Interface mutations in a minibinder designed against RsfS

A single tryptophan occurs in ribosomal silencing factor RsfS from Leptotrichiaceae, and it lies on a strand within the site examined here.

Target sequence: MEEIVKLVVDVIEDKKGMDIKVYDLKGRSPFFDYSILCTGSSTRNVEAIVQELKKSMPLIKGIEGQEESNWVLIDGGDVIVSVFTKDARDYYKLDEFYESV

Starting 87-residue minibinder: PLEKLDKAIDEVLEAAEKDEKKLKENHHKLLEAFEEEKDKASKEEIDEFIEKVKEKLAEKKKEGFSGSLAIVVIAEVLLALEELKKR

The two are predicted to dock like this:
């Protein structure tokens, strides 16, 4: 397990993020080595997770979705982190794409 | 080959650049194009398409493109194409 993945997972757990899934995309994706998905219990919890990730991650190329906090995407270079509300995660079904392929 | 899929990818990128709120619709269109065209291309044509899209995204990333969600969705399509080649 890469150090960046462990760092991200530890932050999410500390902030009470749920349903953490780590997809190892090495050899399967040309854009990211890992995709990490988690669920916050509310938009406030999503915001708390995102703020702590912003402090902890060594590289952040971009963040999208902070205004609504339904799905906040953090581009960490080699890792992509998605922090969802439950409703947004169910709607987008991103897990199914990673699992079906 | 894969023209509908290529158009759908371009539309995702354009929506992200314009900060449009049609990303959900573009996501569905991307999946529809994939489903419609997935069996119409040879493995070699899939390879060429994948490399074309990788080059587009690499170029956009170098230019500071900030549509990270668009990148994730497109990456999922490419992952799916790679899996199809294994069949």
């Amino acid at each position: 397990m890469e150090e960046i993945v462990k760092l991200v997972v530890d932050v999410i757990e500390d902030k009470k993020g749920m349903d953490i899934k780590v997809y190892d995309l090495k050899g399967r994706s040309p854009f990211f080595d890992y995709s990490i998905l988690c669920t916050g219990s509310s938009t406030r919890n999503v915001e708390a997770i995102v703020q702590e990730l912003k402090k902890s991650m060594p590289l952040i190329k971009g963040i999208e979705g902070q205004e609504e906090s339904n799905w906040v995407l953090i581009d960490g270079g080699d890792v992509i982190v998605s922090v969802f509300t439950k409703d947004a995660r169910d709607y987008y079904k991103l897990d199914e794409f990673y699992e079906s392929v | 080959p894969l023209e509908k899929l290529d158009k759908a990818i371009d539309e995702v990128l354009e929506a992200a650049e314009k900060d449009e709120k049609k990303l959900k619709e573009n996501h569905h269109k991307l999946l529809e194009a994939f489903e419609e065209e997935k069996d119409k291309a040879s493995k070699e044509e899939i390879d060429e398409f994948i490399e074309k899209v990788k080059e587009k995204l690499a170029e956009k990333k170098k230019e500071g493109f900030s549509g990270s969600l668009a990148i994730v969705v497109i990456a999922e399509v490419l992952l799916a194409l790679e899996e199809l080649k294994k069949r």

All structures and outcomes were computed, and none was checked by experiment. Each mutant was built on and compared with the incumbent, the best design up to that point. Mutated positions always belong to the binder.

1. Ser68→Leu/Glu82→Gln was less likely to bind than the starting design, by the model. Both positions lay on binder helix 4. Neither design could be placed reliably on the target, so no contacts explained the difference.

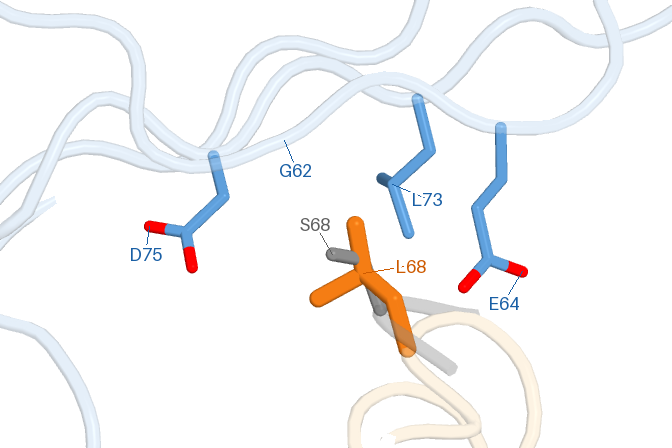
Ser68→Leu near target Glu64, Leu73 and Asp75, with the old side chain gray, the new one orange and target residues blue. In every panel, a dashed line is a polar contact in that particular model; the text follows the consensus of the predictions, so the two can differ.

2. Glu76→Ser/Leu79→Val was expected to enhance affinity and became the incumbent. Helix 4 now took a definite position: Ser76 lay against target Phe97 and Tyr98, hydrogen-bonding to the latter, while Val79 met target Leu25, Arg28, Ser29 and Tyr98. Smaller side chains, and the removal of a charge facing aromatic rings, probably let the helix approach.

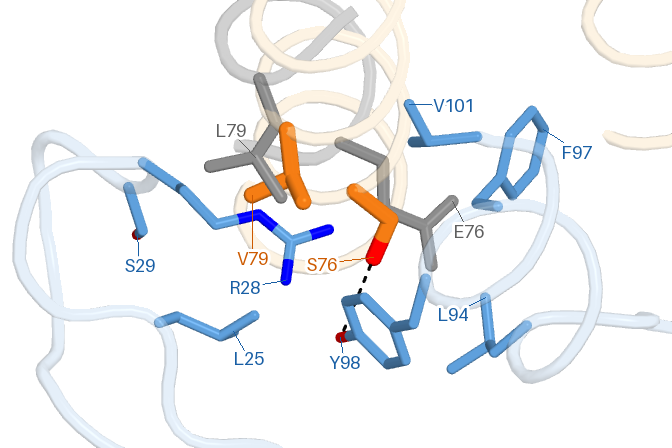
Glu76→Ser/Leu79→Val with target Leu25, Arg28, Phe97 and Tyr98.

3. Val72→Ile/Ser76→Glu was predicted to be severely damaging. Val72 had rested on target Leu73, but the mutant had no reliable placement. Returning glutamate to the vicinity of target Phe97 and Tyr98 was a plausible cause, although the larger isoleucine may have contributed.

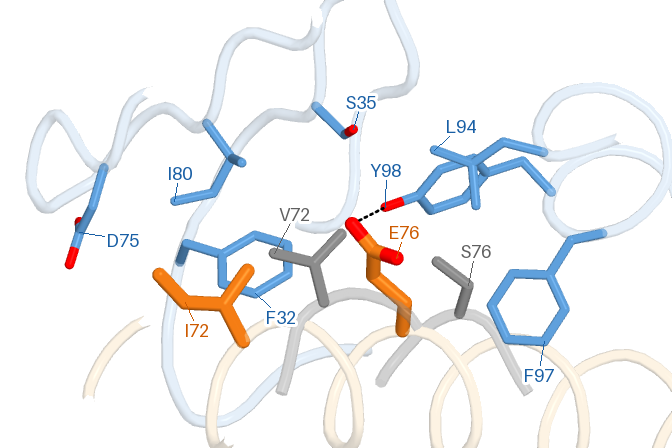
Val72→Ile/Ser76→Glu with target Phe32, Ile80, Phe97 and Tyr98.

4. Ser68→Ala/Ser76→Asp was expected to reduce affinity, and the arrangement of the complex became uncertain. Alanine lacked the hydroxyl through which Ser68 had bonded to target Glu64, and aspartate would have brought a charge to the target's aromatic surface. Either could have been responsible.

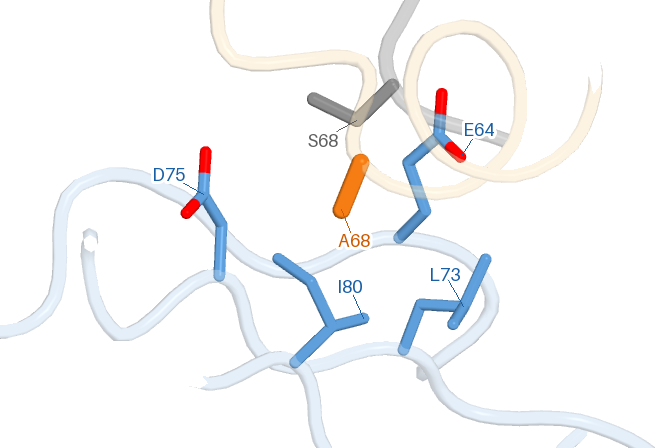
Ser68→Ala near target Glu64, Leu73 and Asp75.

5. With His27→Trp/Ser68→Lys, the model made binding less likely. His27, on helix 2, had touched target Tyr92 and hydrogen-bonded to its backbone. Replacing it along with Ser68 may have disrupted polar contacts on both helices, but no dependable complex emerged to confirm this.

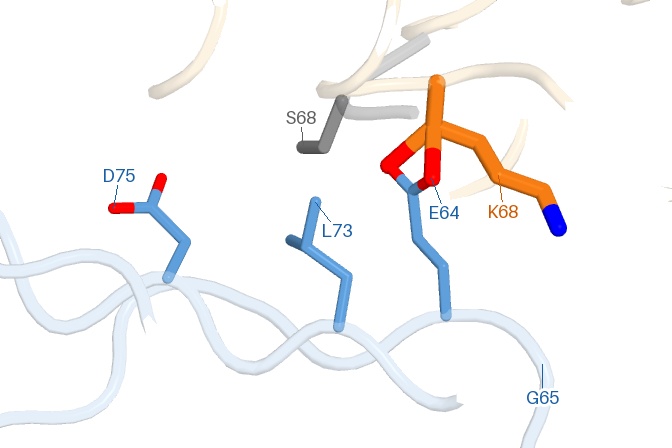
Ser68→Lys near target Glu64, Gly65 and Asp75.

6. Leu31→Ala/Val77→Ile was predicted to be damaging. Leu31, on helix 2, had contacted target Lys93 and Phe97, and Val77 had reached the same phenylalanine from helix 4. The fit around that ring may have suffered, though the mutant's position on the target was unresolved.

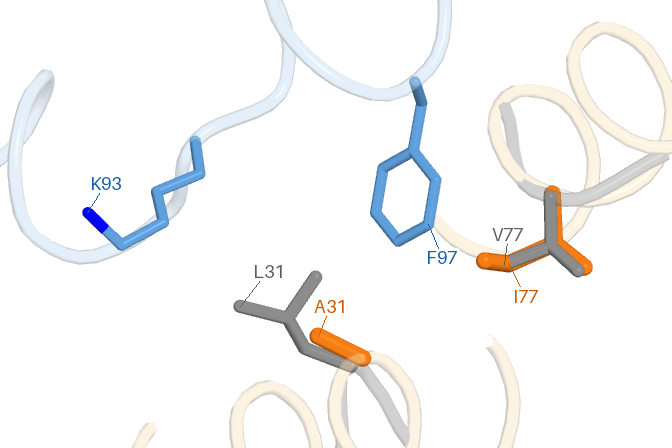
Leu31→Ala/Val77→Ile overlaid on the earlier design's pose, with target Lys93 and Phe97.

7. Val72→Tyr/Glu83→Phe was expected to reduce affinity sharply, and it yielded no trustworthy complex. Tyrosine was perhaps too large for the space beside target Leu73. Phenylalanine also added bulk where Glu83, late in helix 4, had touched target Val101 and formed a salt bridge with target Arg28.

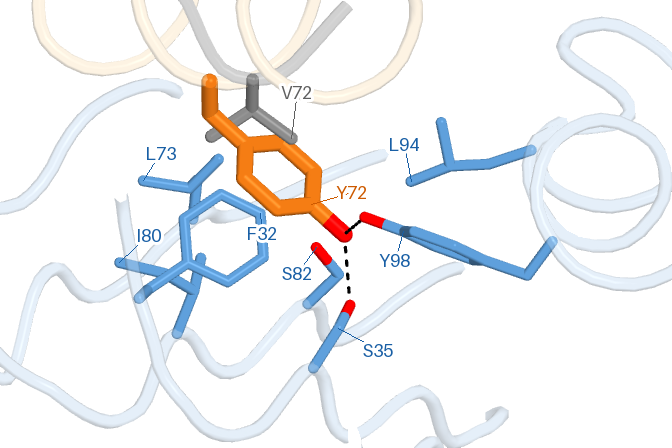
Val72→Tyr among target Phe32, Leu73, Ile80 and Tyr98.

8. His27→Ile/Ser68→His was less likely to bind, by the model, leaving mutant 2 as the incumbent. Isoleucine could not reproduce the histidine's hydrogen bond to target Tyr92, and the new histidine may have fitted poorly beside target Glu64. Without a settled binding geometry, both explanations remained tentative.

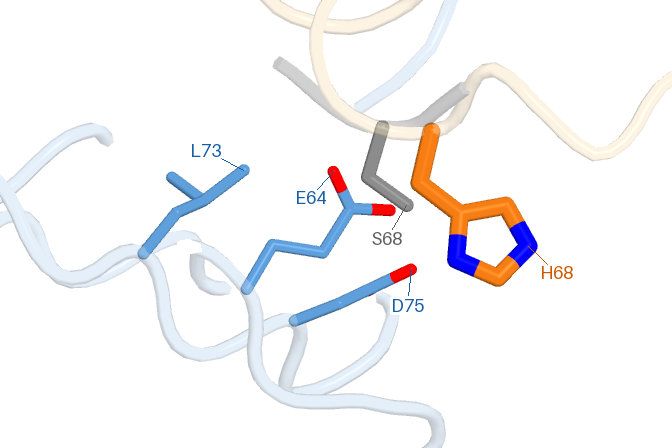
Ser68→His overlaid on the earlier design's pose, with target Glu64, Leu73 and Asp75.

9. Leu69→Lys/Glu83→Gly was predicted to be highly advantageous and was carried forward. Lys69 kept the leucine's contacts with target Glu64, Trp71 and Leu73 and added a hydrogen bond to the Trp71 backbone, as suits a hydrocarbon chain with a polar tip. Gly83 gave up the salt bridge to target Arg28, while binder Val79 gained a backbone hydrogen bond to that arginine. Binder Lys24 lost its salt bridge to target Glu68, and binder Leu78 left target Pro30. The new bonds may have outweighed these losses, but neither mutation was tested alone.

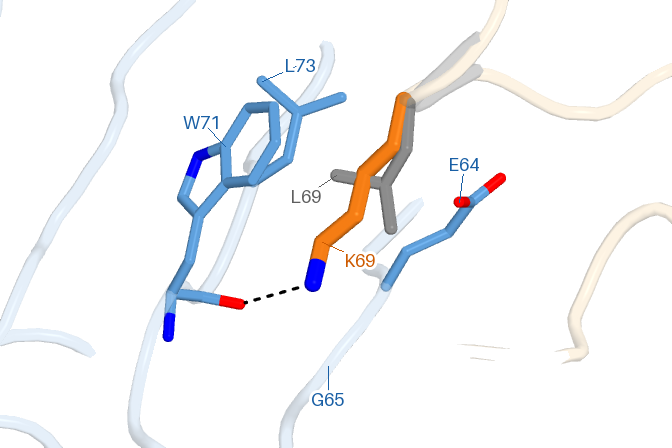
Leu69→Lys with target Glu64, Gly65, Trp71 and Leu73.

10. For Leu23→Val/Ala75→Glu, reduced affinity was expected. Leu23, on helix 2, had only grazed target Trp71, and valine made no lasting contact. Glu75 stayed against target Phe31 and Phe32, reached Pro30 and hydrogen-bonded to Ser29. However, the side chain of binder Ser68 disengaged from target Glu64, which possibly cost more than was gained.

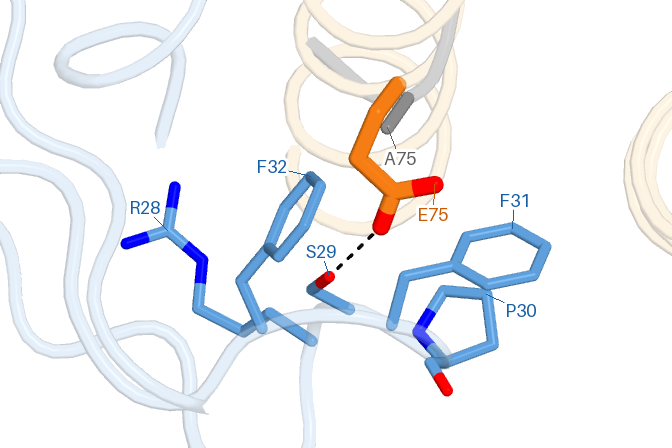
Ala75→Glu beside target Ser29, Pro30, Phe31 and Phe32.

11. Lys69→Thr/Ser76→Thr was far less likely to bind, by the model. Thr69 gained a hydrogen bond to target Glu64 but no longer reached target Leu73 or the Trp71 backbone. Thr76 added contact with target Leu94 and a hydrogen bond to Tyr98, which Ser76 no longer made in the incumbent. Contacts with target Tyr91 and Arg28 were lost elsewhere, suggesting that the branched side chains had shifted the binder.

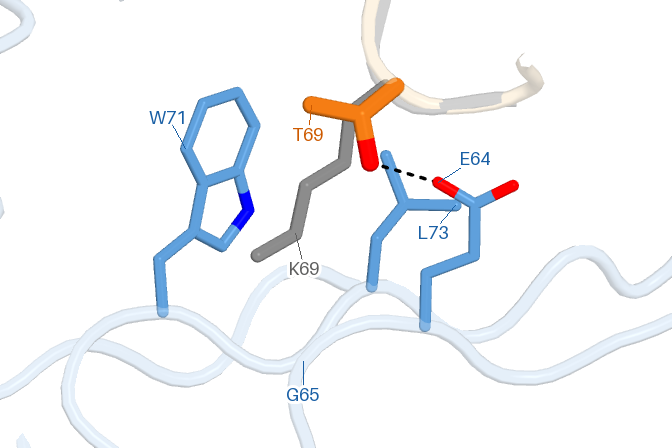
Lys69→Thr with target Glu64, Trp71 and Leu73.

12. Ser68→Ala/Ser76→Asn was predicted to be damaging. Ala68 retained the backbone hydrogen bond to target Glu64 but lost the side-chain one. Asn76 remained on target Phe97 and Tyr98 and bonded to the tyrosine. The missing hydroxyl at 68 or the larger polar group at 76 could have accounted for the decline.

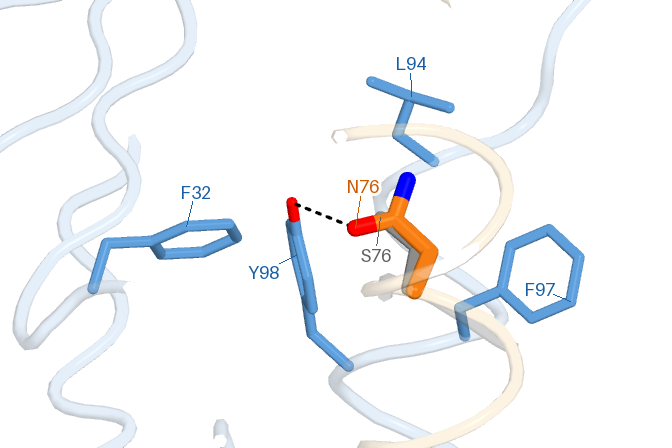
Ser76→Asn among target Phe32, Leu94, Phe97 and Tyr98.

13. Ser68→Phe/Gly83→Trp was expected to reduce affinity. Phe68 spread across target Leu73, Asp75 and Ile80, and Trp83 leaned on target Arg28, which glycine had scarcely reached. This extra contact perhaps failed to repay the loss of the serine's bond to target Glu64 and the covering of a carboxylate by a nonpolar ring.

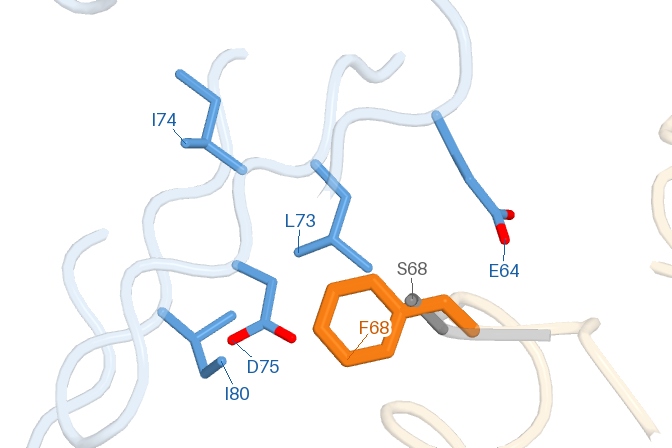
Ser68→Phe with target Glu64, Leu73, Asp75 and Ile80.

14. Val79→Trp/Ala80→Trp made binding much less likely, by the model. Trp79 reached target Val101 but lost the valine's contact with target Ser29 and its backbone bond to Arg28. Trp80 stayed on target Phe97 and bonded to Ser100. Binder Lys54 and Ser68 lost their packing against target Pro30 and Glu64, respectively, as though the large rings had levered the chains apart.

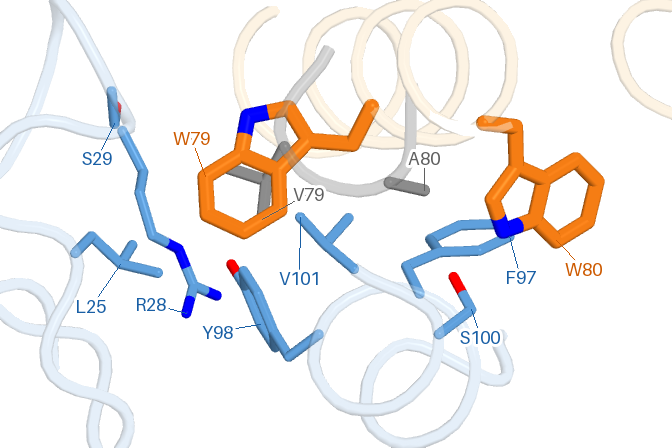
Val79→Trp/Ala80→Trp with target Arg28, Phe97, Tyr98, Ser100 and Val101.

15. Leu31→Ala/Ser76→Ala was predicted to be advantageous and replaced mutant 9 as the incumbent. The contacts did not explain this. Ala31 left target Lys93 and only brushed Phe97, Ala76 kept target Phe97 but not Tyr98, and binder Ser68 lost its side-chain bond to target Glu64. Removing a hydroxyl from aromatic surroundings may have lowered the cost of burial.

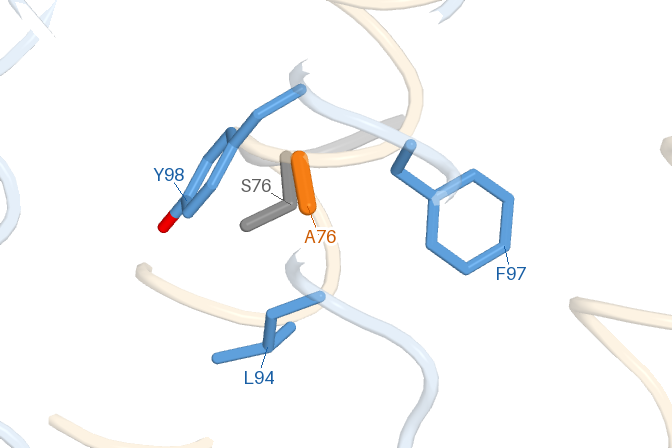
Ser76→Ala beside target Leu94, Phe97 and Tyr98.

16. Ser68→Arg/Ala75→Asp was expected to enhance affinity and was retained. Arg68 preserved the contacts with target Glu64, extended over Gly62 to bond with the Lys61 backbone, and formed a salt bridge with target Asp75. The binder's own Asp75 remained against target Phe31 and Phe32 and hydrogen-bonded to Ser29. Binder Ile71, Val72 and Ala76 gained contact with target Phe32, Ile80 and Tyr98, respectively, suggesting that the pair together seated helix 4 more closely.

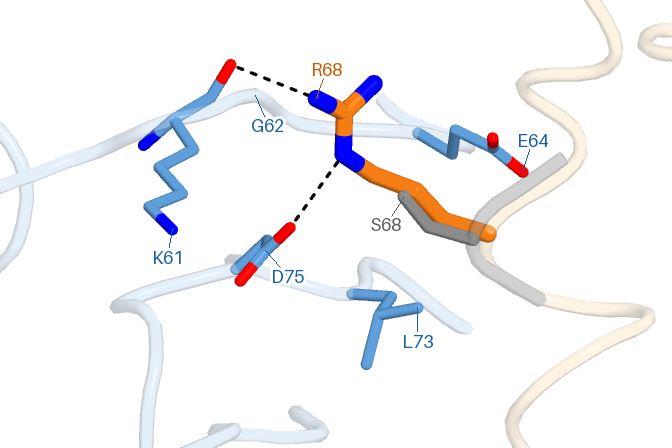
Ser68→Arg with target Lys61, Gly62, Glu64 and Asp75.

Mutant 16 was the best design overall and, by the model, far more likely to bind than the start. It carried Leu31→Ala/Ser68→Arg/Leu69→Lys/Ala75→Asp/Glu76→Ala/Leu79→Val/Glu83→Gly, and its interface was predicted with confidence.

Final sequence: PLEKLDKAIDEVLEAAEKDEKKLKENHHKLAEAFEEEKDKASKEEIDEFIEKVKEKLAEKKKEGFSGRKAIVVIDAVLVALEGLKKR

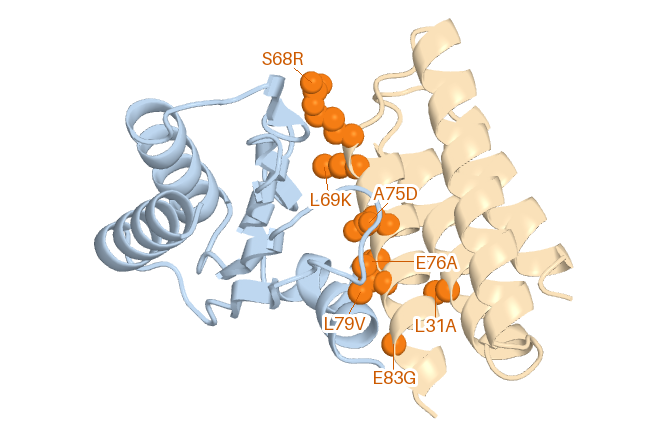
The whole final complex, with the target pale blue, the binder pale orange and side chains that differ from the start as orange spheres.

The predictions favored an interface carried by binder helix 4, with compact nonpolar side chains along its middle: Val72 against target Phe32, Trp71, Leu73 and Ile80; Ala76, Val77 and Ala80 around target Phe97; and Val79 between target Tyr98 and the Leu25 to Ser29 loop. Long basic residues suited the target's strands, with Arg68 reaching target Asp75 and Lys69 the backbone of target Trp71. Aspartate at binder position 75 offered a short hydrogen-bond acceptor to target Ser29, and position 83 needed no side chain. Binder Lys24 and His27 gave support at target Tyr91 and Tyr92, as did binder Lys54 and Leu57 at target Phe31.

Because mutations came in pairs, these individual preferences remained inferences. With that caveat, the predictions favored avoiding acidic or larger polar residues at 76, large rings at 68, 72, 79, 80 and 83, threonine at 69, and replacement of His27. Added contacts were a poor guide when they came at the expense of contacts elsewhere.